Client: The target is a GatB/Yqey family protein from Katanobacteria, possibly a single domain, and the binder is an antibody Fv.

Target: MTVAQIKLKLYEAQKGRDALRVSVLRYLLAAINNAEIAFRTQGKMLGAADVESIIEKQIEQRVDSIQSYKAGNRQDLVDNEAAEMRILKELLDDAQ

Starting design: VH: DVQLKQSGPGLVQPSQSLSITCTVSGFSLSLNALHWVRQSPGKGLEWLGVIRFNGKTLYNAAFISRLTISKDNSKSQVFFKMNSLQANDTGIYYCGRLFLPARRHYWGQGTSVTVSS VL: DIQMTQTTSSLSASLGDRVTISCRASQDVDDFLNWYQQKPDGTVKLLIYYASKLKSGVPSRFSGSGSGTDYSLTISNLEQEDIATYFCQQAYELRFTFGGGTKLEIK

This is the structural model for those sequences.
């Protein structure tokens, strides 16, 4: 999965007015940009495997949130986190 | 290629400590969690703990009093130390990159540990 | 902790058979369910992830199904190399838990 592929998916989500997908992809691209800056200060380049690791980290964060929201009986927040997590997993399934 | 290579002793006397080093390549410990799992006779597979990208750890409650996981991102190494081993700690100990999505799951080769009396 | 139950601890079948191994979670794991194979030599490998996704390089005679709390691994056209112990594992929490395993033997 490349940054260019993610940007294309963001454009398609904006065109289709998929607000949740737009939000998830924008947040993901911001995280990738921050990681790229950090890698450059270490003399490293961000690769496709690193992009996938960032997506996996964001999935991990949603798993944590789901556990917390379930413990607080907040099914509405669980459903929101699950929907965001599905979007992130689709990105990894498309990465061949 | 992603590789996880484990080192450490295979034979441990009771009450002694087990130390395993997992050296990783093909991914960054600053972006990935690393999990520890063991397989023991009669108990199957048991999750032991995880060290997260940010260095924070989470342990199986049954092991928290005697297990320490740490890492050195610059050396691409994760360190597993378990104290006070007993005979029922005999088994095969694995490090792994095991978080979702699972198509990029990678296991170390395993460290066979025998605790003899 | 999320309990993973494999009620069948061992299973005997003939070469060419179709076998199904069941796994039940104590709560909904939203398809964050993996299947592992442990060969007699102790090697462990992932077969199925996200309940039904076949890992690259795994033979297509393996398949996963189920949702919510109930999941299954199916092996069609059983081969000698499929003698192993099969474990389900939930990855819904960072605190992974495994089923007790189902040992598959050839009659």
């Amino acid at each position: 999965m490349t940054v260019a592929q993610i940007k294309l998916k963001l454009y398609e989500a904006q065109k289709g007015r998929d607000a949740l997908r737009v939000s998830v992809l924008r947040y993901l691209l911001a995280a990738i940009n921050n990681a790229e800056i950090a890698f450059r200060t270490q003399g490293k380049m961000l690769g496709a495997a690193d992009v996938e690791s960032i997506i996996e980290k964001q999935i991990e964060q949603r798993v944590d949130s789901i556990q917390s929201y379930k413990a607080g009986n907040r099914q509405d927040l669980v459903d929101n986190e699950a929907a965001e997590m599905r979007i992130l997993k689709e990105l990894l399934d498309d990465a061949q | 290629d992603v590789q996880l290579k484990q080192s450490g002793p295979g034979l441990v006397q009771p009450s002694q400590s087990l130390s395993i080093t997992c050296t990783v390549s093909g991914f960054s410990l600053s972006l990935n969690a690393l999990h520890w799992v063991r397989q023991s006779p009669g108990k199957g597979l048991e999750w032991l703990g995880v060290i997260r990208f940010n260095g924070k750890t989470l342990y199986n409650a049954a092991f928290i009093s005697r297990l320490t996981i740490s890492k050195d991102n610059s050396k691409s190494q994760v360190f597993f130390k378990m104290n006070s081993l007993q005979a029922n700690d005999t088994g095969i100990y694995y490090c792994g990159r095991l978080f979702l999505p699972a198509r990029r799951h990678y296991w170390g080769q395993g460290t066979s540990v025998t605790v003899s009396s | 902790d999320i309990q993973m139950t494999q009620t069948t601890s061992s299973l005997s079948a003939s070469l060419g058979d179709r076998v199904t191994i069941s796994c039940r979670a104590s709560q909904d794991v939203d398809d964050f369910l993996n299947w592992y194979q442990q060969k007699p030599d102790g090697t462990v490998k992932l077969l199925i992830y996200y309940a039904s996704k076949l890992k690259s390089g795994v033979p297509s005679r393996f398949s996963g199904s189920g949702s919510g709390t109930d999941y299954s691994l199916t092996i069609s056209n059983l081969e000698q190399e499929d003698i192993a112990t099969y474990f389900c594992q939930q990855a819904y929490e960072l605190r992974f838990t495994f089923g007790g395993g189902t040992k598959l033997e050839i009659k």

How does it sit?

Consultant: It has no dependable placement on the target. Every structure and outcome here is a prediction, with no affinity measurement behind it. Numbering runs sequentially along each chain, not by an antibody scheme.

Client: Give me a call on heavy-chain R104M + light-chain Y49E: keep, cut, or indifferent?

Consultant: Cut; predicted binding worsens. CDR-H3 loses a positive charge and a framework tyrosine becomes acidic. Neither version docks reliably, so contacts cannot explain the drop.

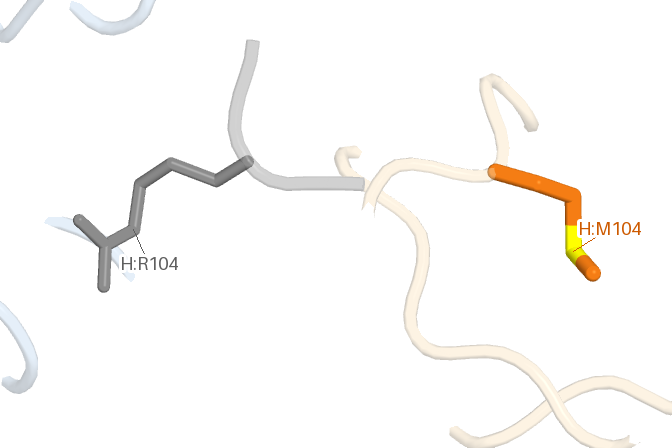
Heavy-chain R104M, with no target residue near enough to draw; close-ups show old side chains gray, new ones orange and target residues blue. These views use one predicted model apiece and draw its polar contacts as dashes; only those that persist from model to model count as bonds in the text.

Client: What happens to binding with heavy-chain F53L + F99L and light-chain Y92E?

Consultant: It likely goes down. CDR-H2, CDR-H3 and CDR-L3 each give up an aromatic ring, perhaps useful packing surface, and the placement stays uncertain.

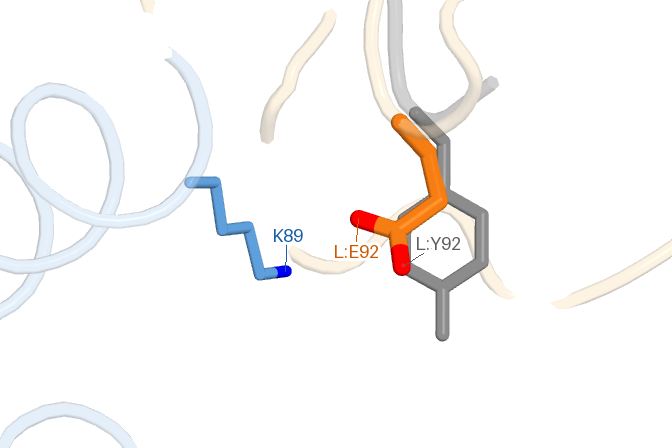
Light-chain Y92E with target Lys89.

Client: Would heavy-chain A33L + F53Y + F99T be preferred over the working design?

Consultant: No, the working design is predicted to bind better. CDR-H1 gains bulk, CDR-H2 gains a hydroxyl and CDR-H3 trades a ring for a small polar group, without settling the pose.

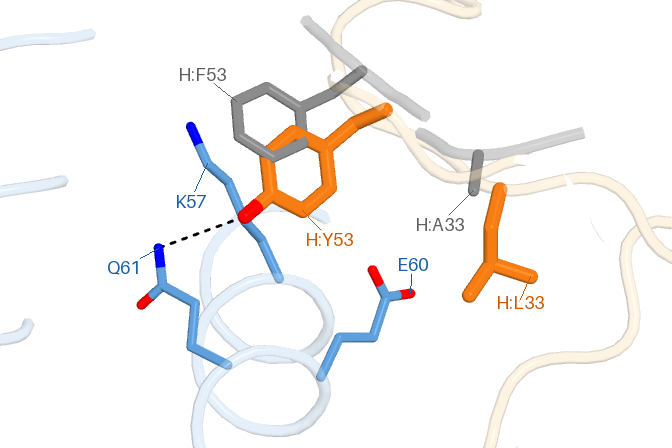
Heavy-chain F53Y + A33L with target Lys57, Glu60 and Gln61.

Client: Keep or cut heavy-chain F99W + L100A + P101D?

Consultant: Cut; computed binding weakens. Three consecutive CDR-H3 residues change size or charge, with no trustworthy interface to show which matters.

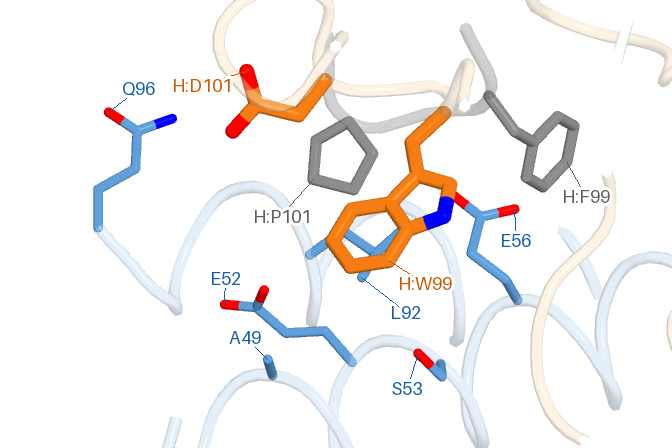
Heavy-chain F99W + P101D with target Glu52, Glu56 and Leu92.

Client: What does heavy-chain F99Y do alone?

Consultant: Binding likely falls. The only addition is a hydroxyl, so this CDR-H3 position may prefer a nonpolar ring tip, though no firm pose confirms that.

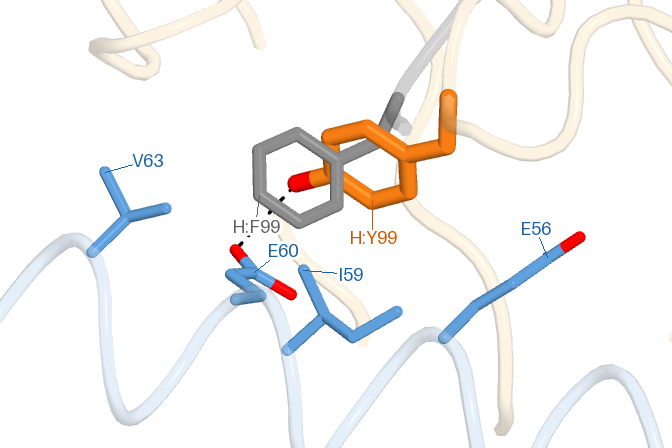
Heavy-chain F99Y with target Glu56, Ile59, Glu60 and Val63.

Client: Would heavy-chain L31F + light-chain D28E engage the target better?

Consultant: No, the prediction favors the working design. A ring enters CDR-H1 and an acid lengthens in CDR-L1, but the Fv still finds no definite site.

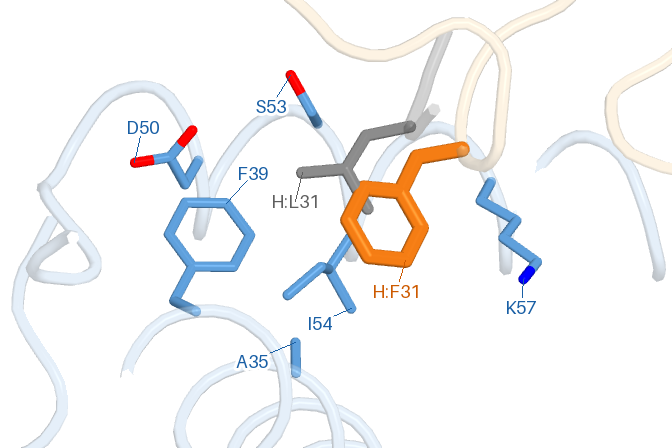
Heavy-chain L31F with target Phe39, Asp50 and Ile54.

Client: Your call on heavy-chain L31G + R52F and light-chain K53R?

Consultant: Cut; modelled binding worsens. Glycine strips a CDR-H1 side chain and CDR-H2 loses a charge, while CDR-L2 keeps its own. With the docking unresolved, the cause is open.

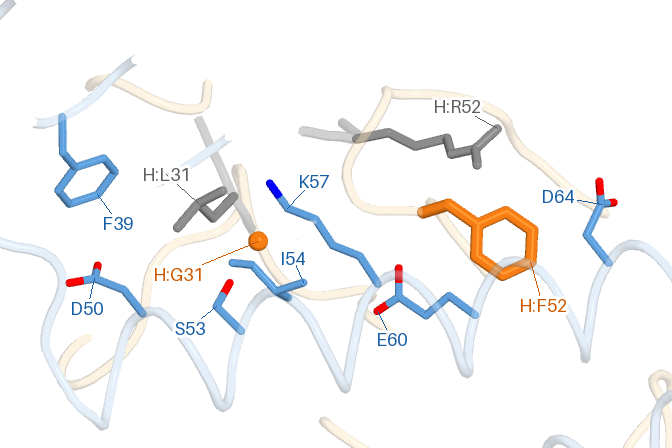
Heavy-chain L31G + R52F with target Phe39, Ile54, Glu60 and Asp64.

Client: What happens with heavy-chain F53L + P101I + R103L?

Consultant: Binding likely drops. CDR-H2 loses its ring and CDR-H3 becomes greasier, yet that extra hydrophobicity yields no convincing pose.

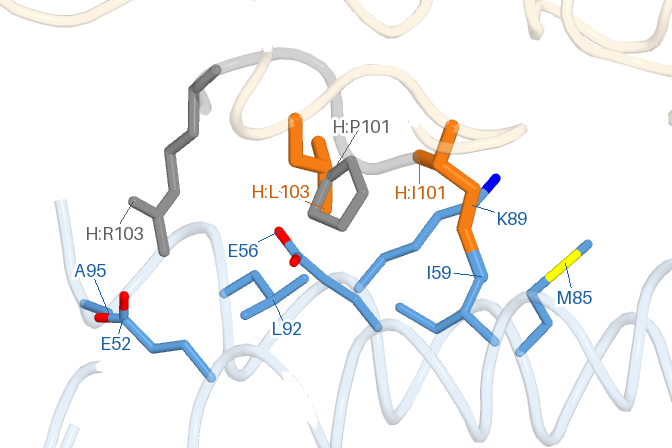
Heavy-chain R103L + P101I with target Glu52, Ile59 and Leu92.

Client: Is heavy-chain F53L preferred by itself?

Consultant: No, the working design is expected to bind better. Leucine stays hydrophobic but lacks a flat face, which may matter in CDR-H2. There are no reliable contacts to check.

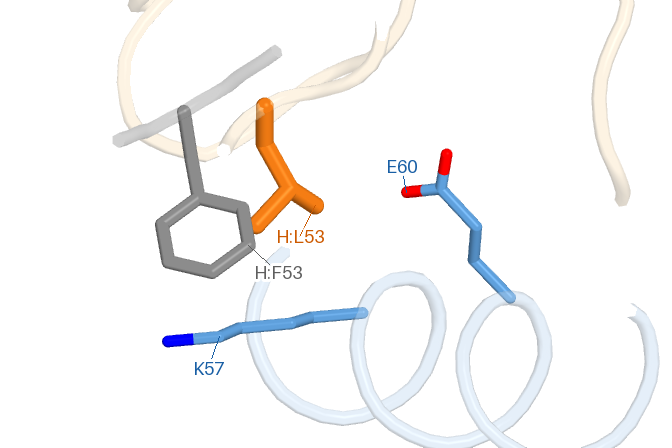
Heavy-chain F53L with target Lys57 and Glu60.

Client: Keep or cut heavy-chain R97K + L100D and light-chain Y50F?

Consultant: Cut; predicted binding declines. In CDR-H3, lysine offers fewer hydrogen-bond donors and an acid replaces a hydrophobe, while CDR-L2 loses a hydroxyl. The placement remains doubtful.

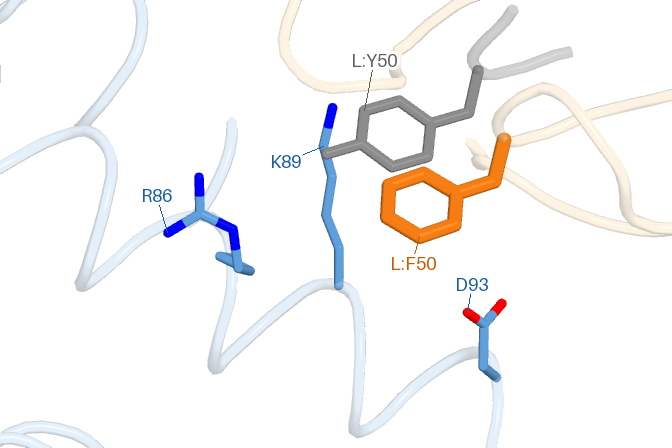
Light-chain Y50F with target Arg86, Lys89 and Asp93.

Client: Where does binding go with heavy-chain N32Y + R52K and light-chain L94H?

Consultant: Likely down. CDR-H1 and CDR-L3 gain rings, and CDR-H2 keeps its charge but loses arginine's forked tip. No clear interface emerges to separate the effects.

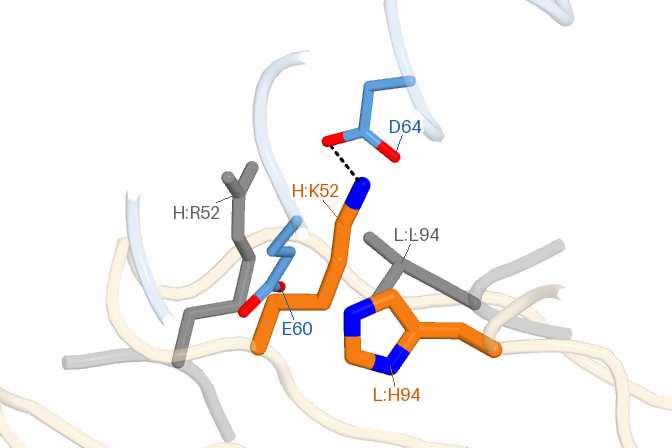
Light-chain L94H + heavy-chain R52K with target Glu60 and Asp64.

Client: Would heavy-chain R103I + light-chain Y92L beat the working design?

Consultant: No, it is predicted to bind less well. Aliphatic groups replace a CDR-H3 charge and a CDR-L3 ring, reducing polar bonding options. The pose is again ambiguous.

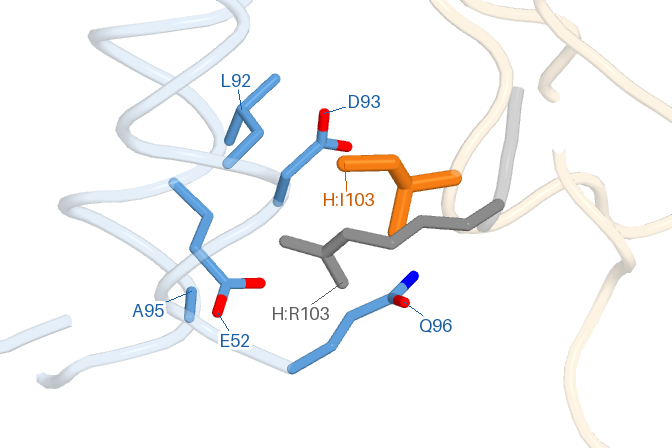
Heavy-chain R103I with target Glu52, Leu92 and Asp93.

Client: Your call on heavy-chain R104L and light-chain D30E + Y50G?

Consultant: Cut; expected binding worsens. CDR-L1's acid lengthens, CDR-L2 loses a ring and CDR-H3 loses a charge. Both variants lacking heavy-chain Arg104 fare worse, but neither isolates it or docks credibly.

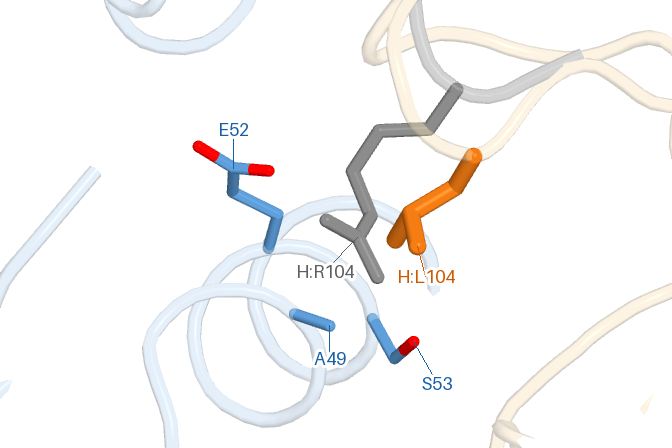
Heavy-chain R104L with target Ala49, Glu52 and Ser53.

Client: What happens with heavy-chain F99I + light-chain Y92F?

Consultant: Binding likely decreases. CDR-H3 swaps a ring for a branched chain and CDR-L3 sheds a hydroxyl. The Fv remains unplaced, leaving no structural explanation.

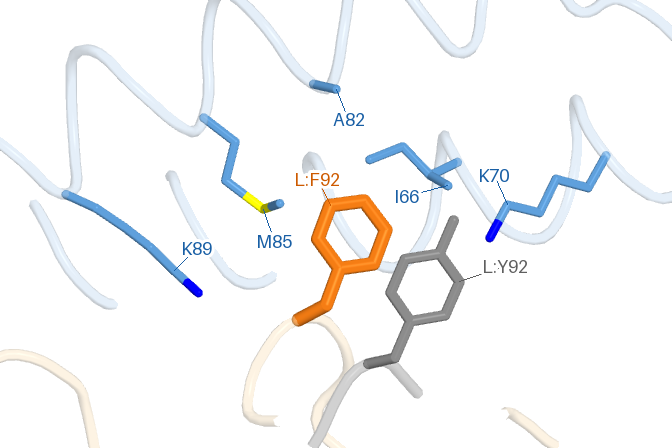
Light-chain Y92F with target Ile66, Lys70 and Met85.

Client: Would heavy-chain P101Y be preferred?

Consultant: Yes, it is predicted to bind far better and becomes the working design. The proline version has no dependable pose, whereas Tyr101 in CDR-H3 lies against target Ile59, Lys89, Leu92 and Asp93, and hydrogen-bonds to Asp93.

Tyrosine seems suited to this mixed patch: its ring covers hydrophobes and the lysine's hydrocarbon stem while its hydroxyl reaches the acid. Removing proline may also free the loop, but the aspartate and isoleucine variants remove it too and fare worse, albeit alongside other mutations.

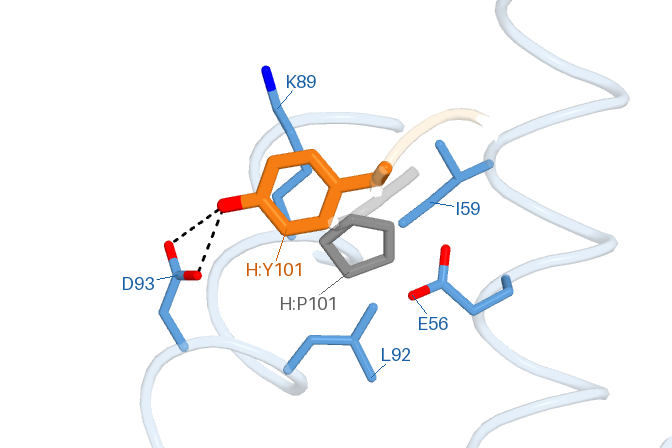
Heavy-chain P101Y with target Ile59, Lys89, Leu92 and Asp93.

Client: Keep or cut heavy-chain F53W + light-chain E93Q?

Consultant: Keep both; predicted binding improves. In CDR-H2, Trp53 rests on target Lys57 as phenylalanine does, possibly covering its stem more broadly. In CDR-L3, Glu93 has no consistent target contact, while Gln93 just grazes target Gln67. Dropping a negative charge may help against this acid-rich face.

Meanwhile, heavy-chain Leu31 loses touch with target Ile54. The contacts say little about the gain, and neither mutation can take sole credit.

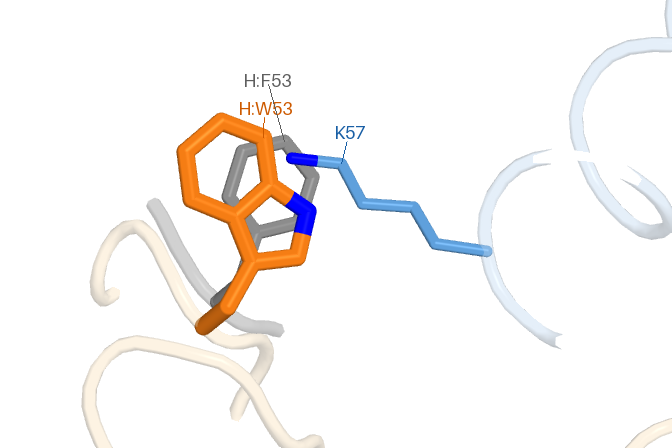
Heavy-chain F53W with target Lys57.

Client: What happens with heavy-chain L31I + L100V and light-chain Y92W?

Consultant: Binding likely goes up, so all three join the working design. In CDR-H1, Ile31 keeps leucine's contacts with target Phe39 and Asp50 and adds Ser53 and Ile54, suggesting its branching fits better. In CDR-H3, Val100 still touches target Glu60 and Val63 and adds a backbone hydrogen bond to Glu60, perhaps because a shorter side chain lets the loop approach.

In CDR-L3, Trp92 preserves tyrosine's packing on target Val63 and Gln67 and its backbone hydrogen bond to Gln67, while its larger ring also reaches Ile66.

Elsewhere, heavy-chain Arg52 and Trp53 gain packing against target Glu60, and Arg52 gains a salt bridge to target Asp64. Heavy-chain Ser28 loses its backbone hydrogen bond to target Asp50, and heavy-chain Arg97 loses its bonds to target Glu52 and the Ala49 backbone. The net gain belongs to the trio.

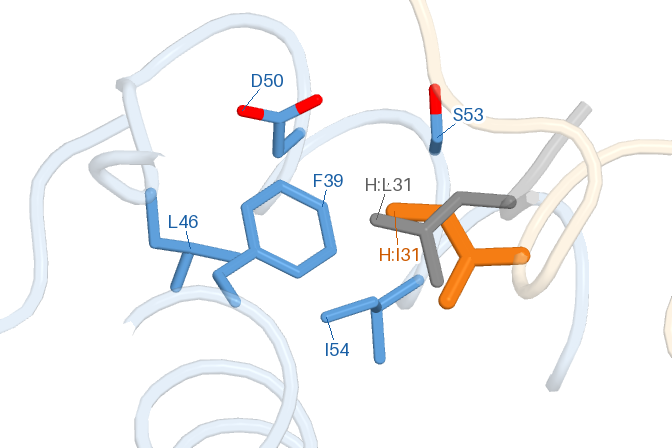
Heavy-chain L31I with target Phe39, Asp50, Ser53 and Ile54.

Client: Which design is best overall?

Consultant: That one, carrying heavy-chain L31I + F53W + L100V + P101Y and light-chain Y92W + E93Q. It is predicted to bind far better than the start, with a confidently modelled interface.

Final design: VH: DVQLKQSGPGLVQPSQSLSITCTVSGFSLSINALHWVRQSPGKGLEWLGVIRWNGKTLYNAAFISRLTISKDNSKSQVFFKMNSLQANDTGIYYCGRLFVYARRHYWGQGTSVTVSS VL: DIQMTQTTSSLSASLGDRVTISCRASQDVDDFLNWYQQKPDGTVKLLIYYASKLKSGVPSRFSGSGSGTDYSLTISNLEQEDIATYFCQQAWQLRFTFGGGTKLEIK

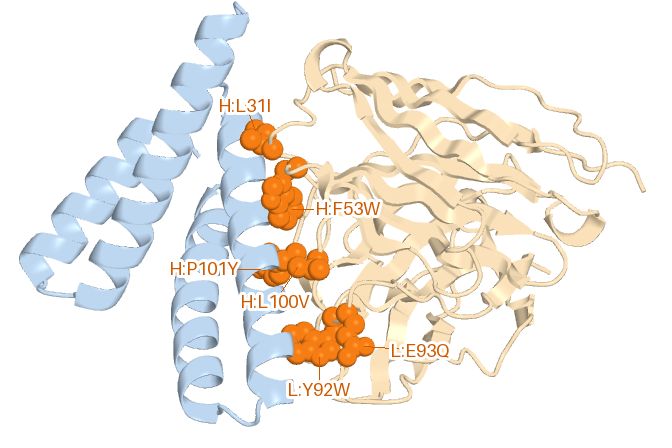
The whole final complex, with the target pale blue, the binder pale orange and side chains differing from the start as orange spheres.

Client: So what does this target want from a binder?

Consultant: The predictions favor aromatic packing on its helices, with positive charges meeting its acids. Heavy-chain Tyr101 has the clearest support, covering target Ile59, Lys89 and Leu92 and bonding to Asp93.

Rings also suit heavy-chain Trp53 over target Lys57, Glu60 and Gln61, heavy-chain Phe99 over target Glu56, Lys57 and Glu60, and light-chain Trp92 over target Val63, Ile66 and Gln67. Light-chain Phe32 covers target Val63 and Met85. Compact branched hydrophobes fit heavy-chain positions 31 and 100.

For salt bridges, the model pairs heavy-chain Arg52 with target Glu60 and Asp64, heavy-chain Arg97 with target Glu56, heavy-chain Arg103 and Arg104 with target Glu52, and light-chain Lys53 with target Asp93. Hydrogen bonds link heavy-chain Asn32 and Arg97 to target Ser53, and light-chain Tyr50 to target Lys89.

The predictions disfavor leucine at heavy-chain 53 and tyrosine at heavy-chain 99, each tested alone. More tentatively, avoid replacing those arginines, adding acids to CDR-H3, or removing the rings at light-chain 50 and 92, where the evidence comes from combined mutations. All these setbacks arise in designs with no settled pose, so they are weaker guides to the final interface.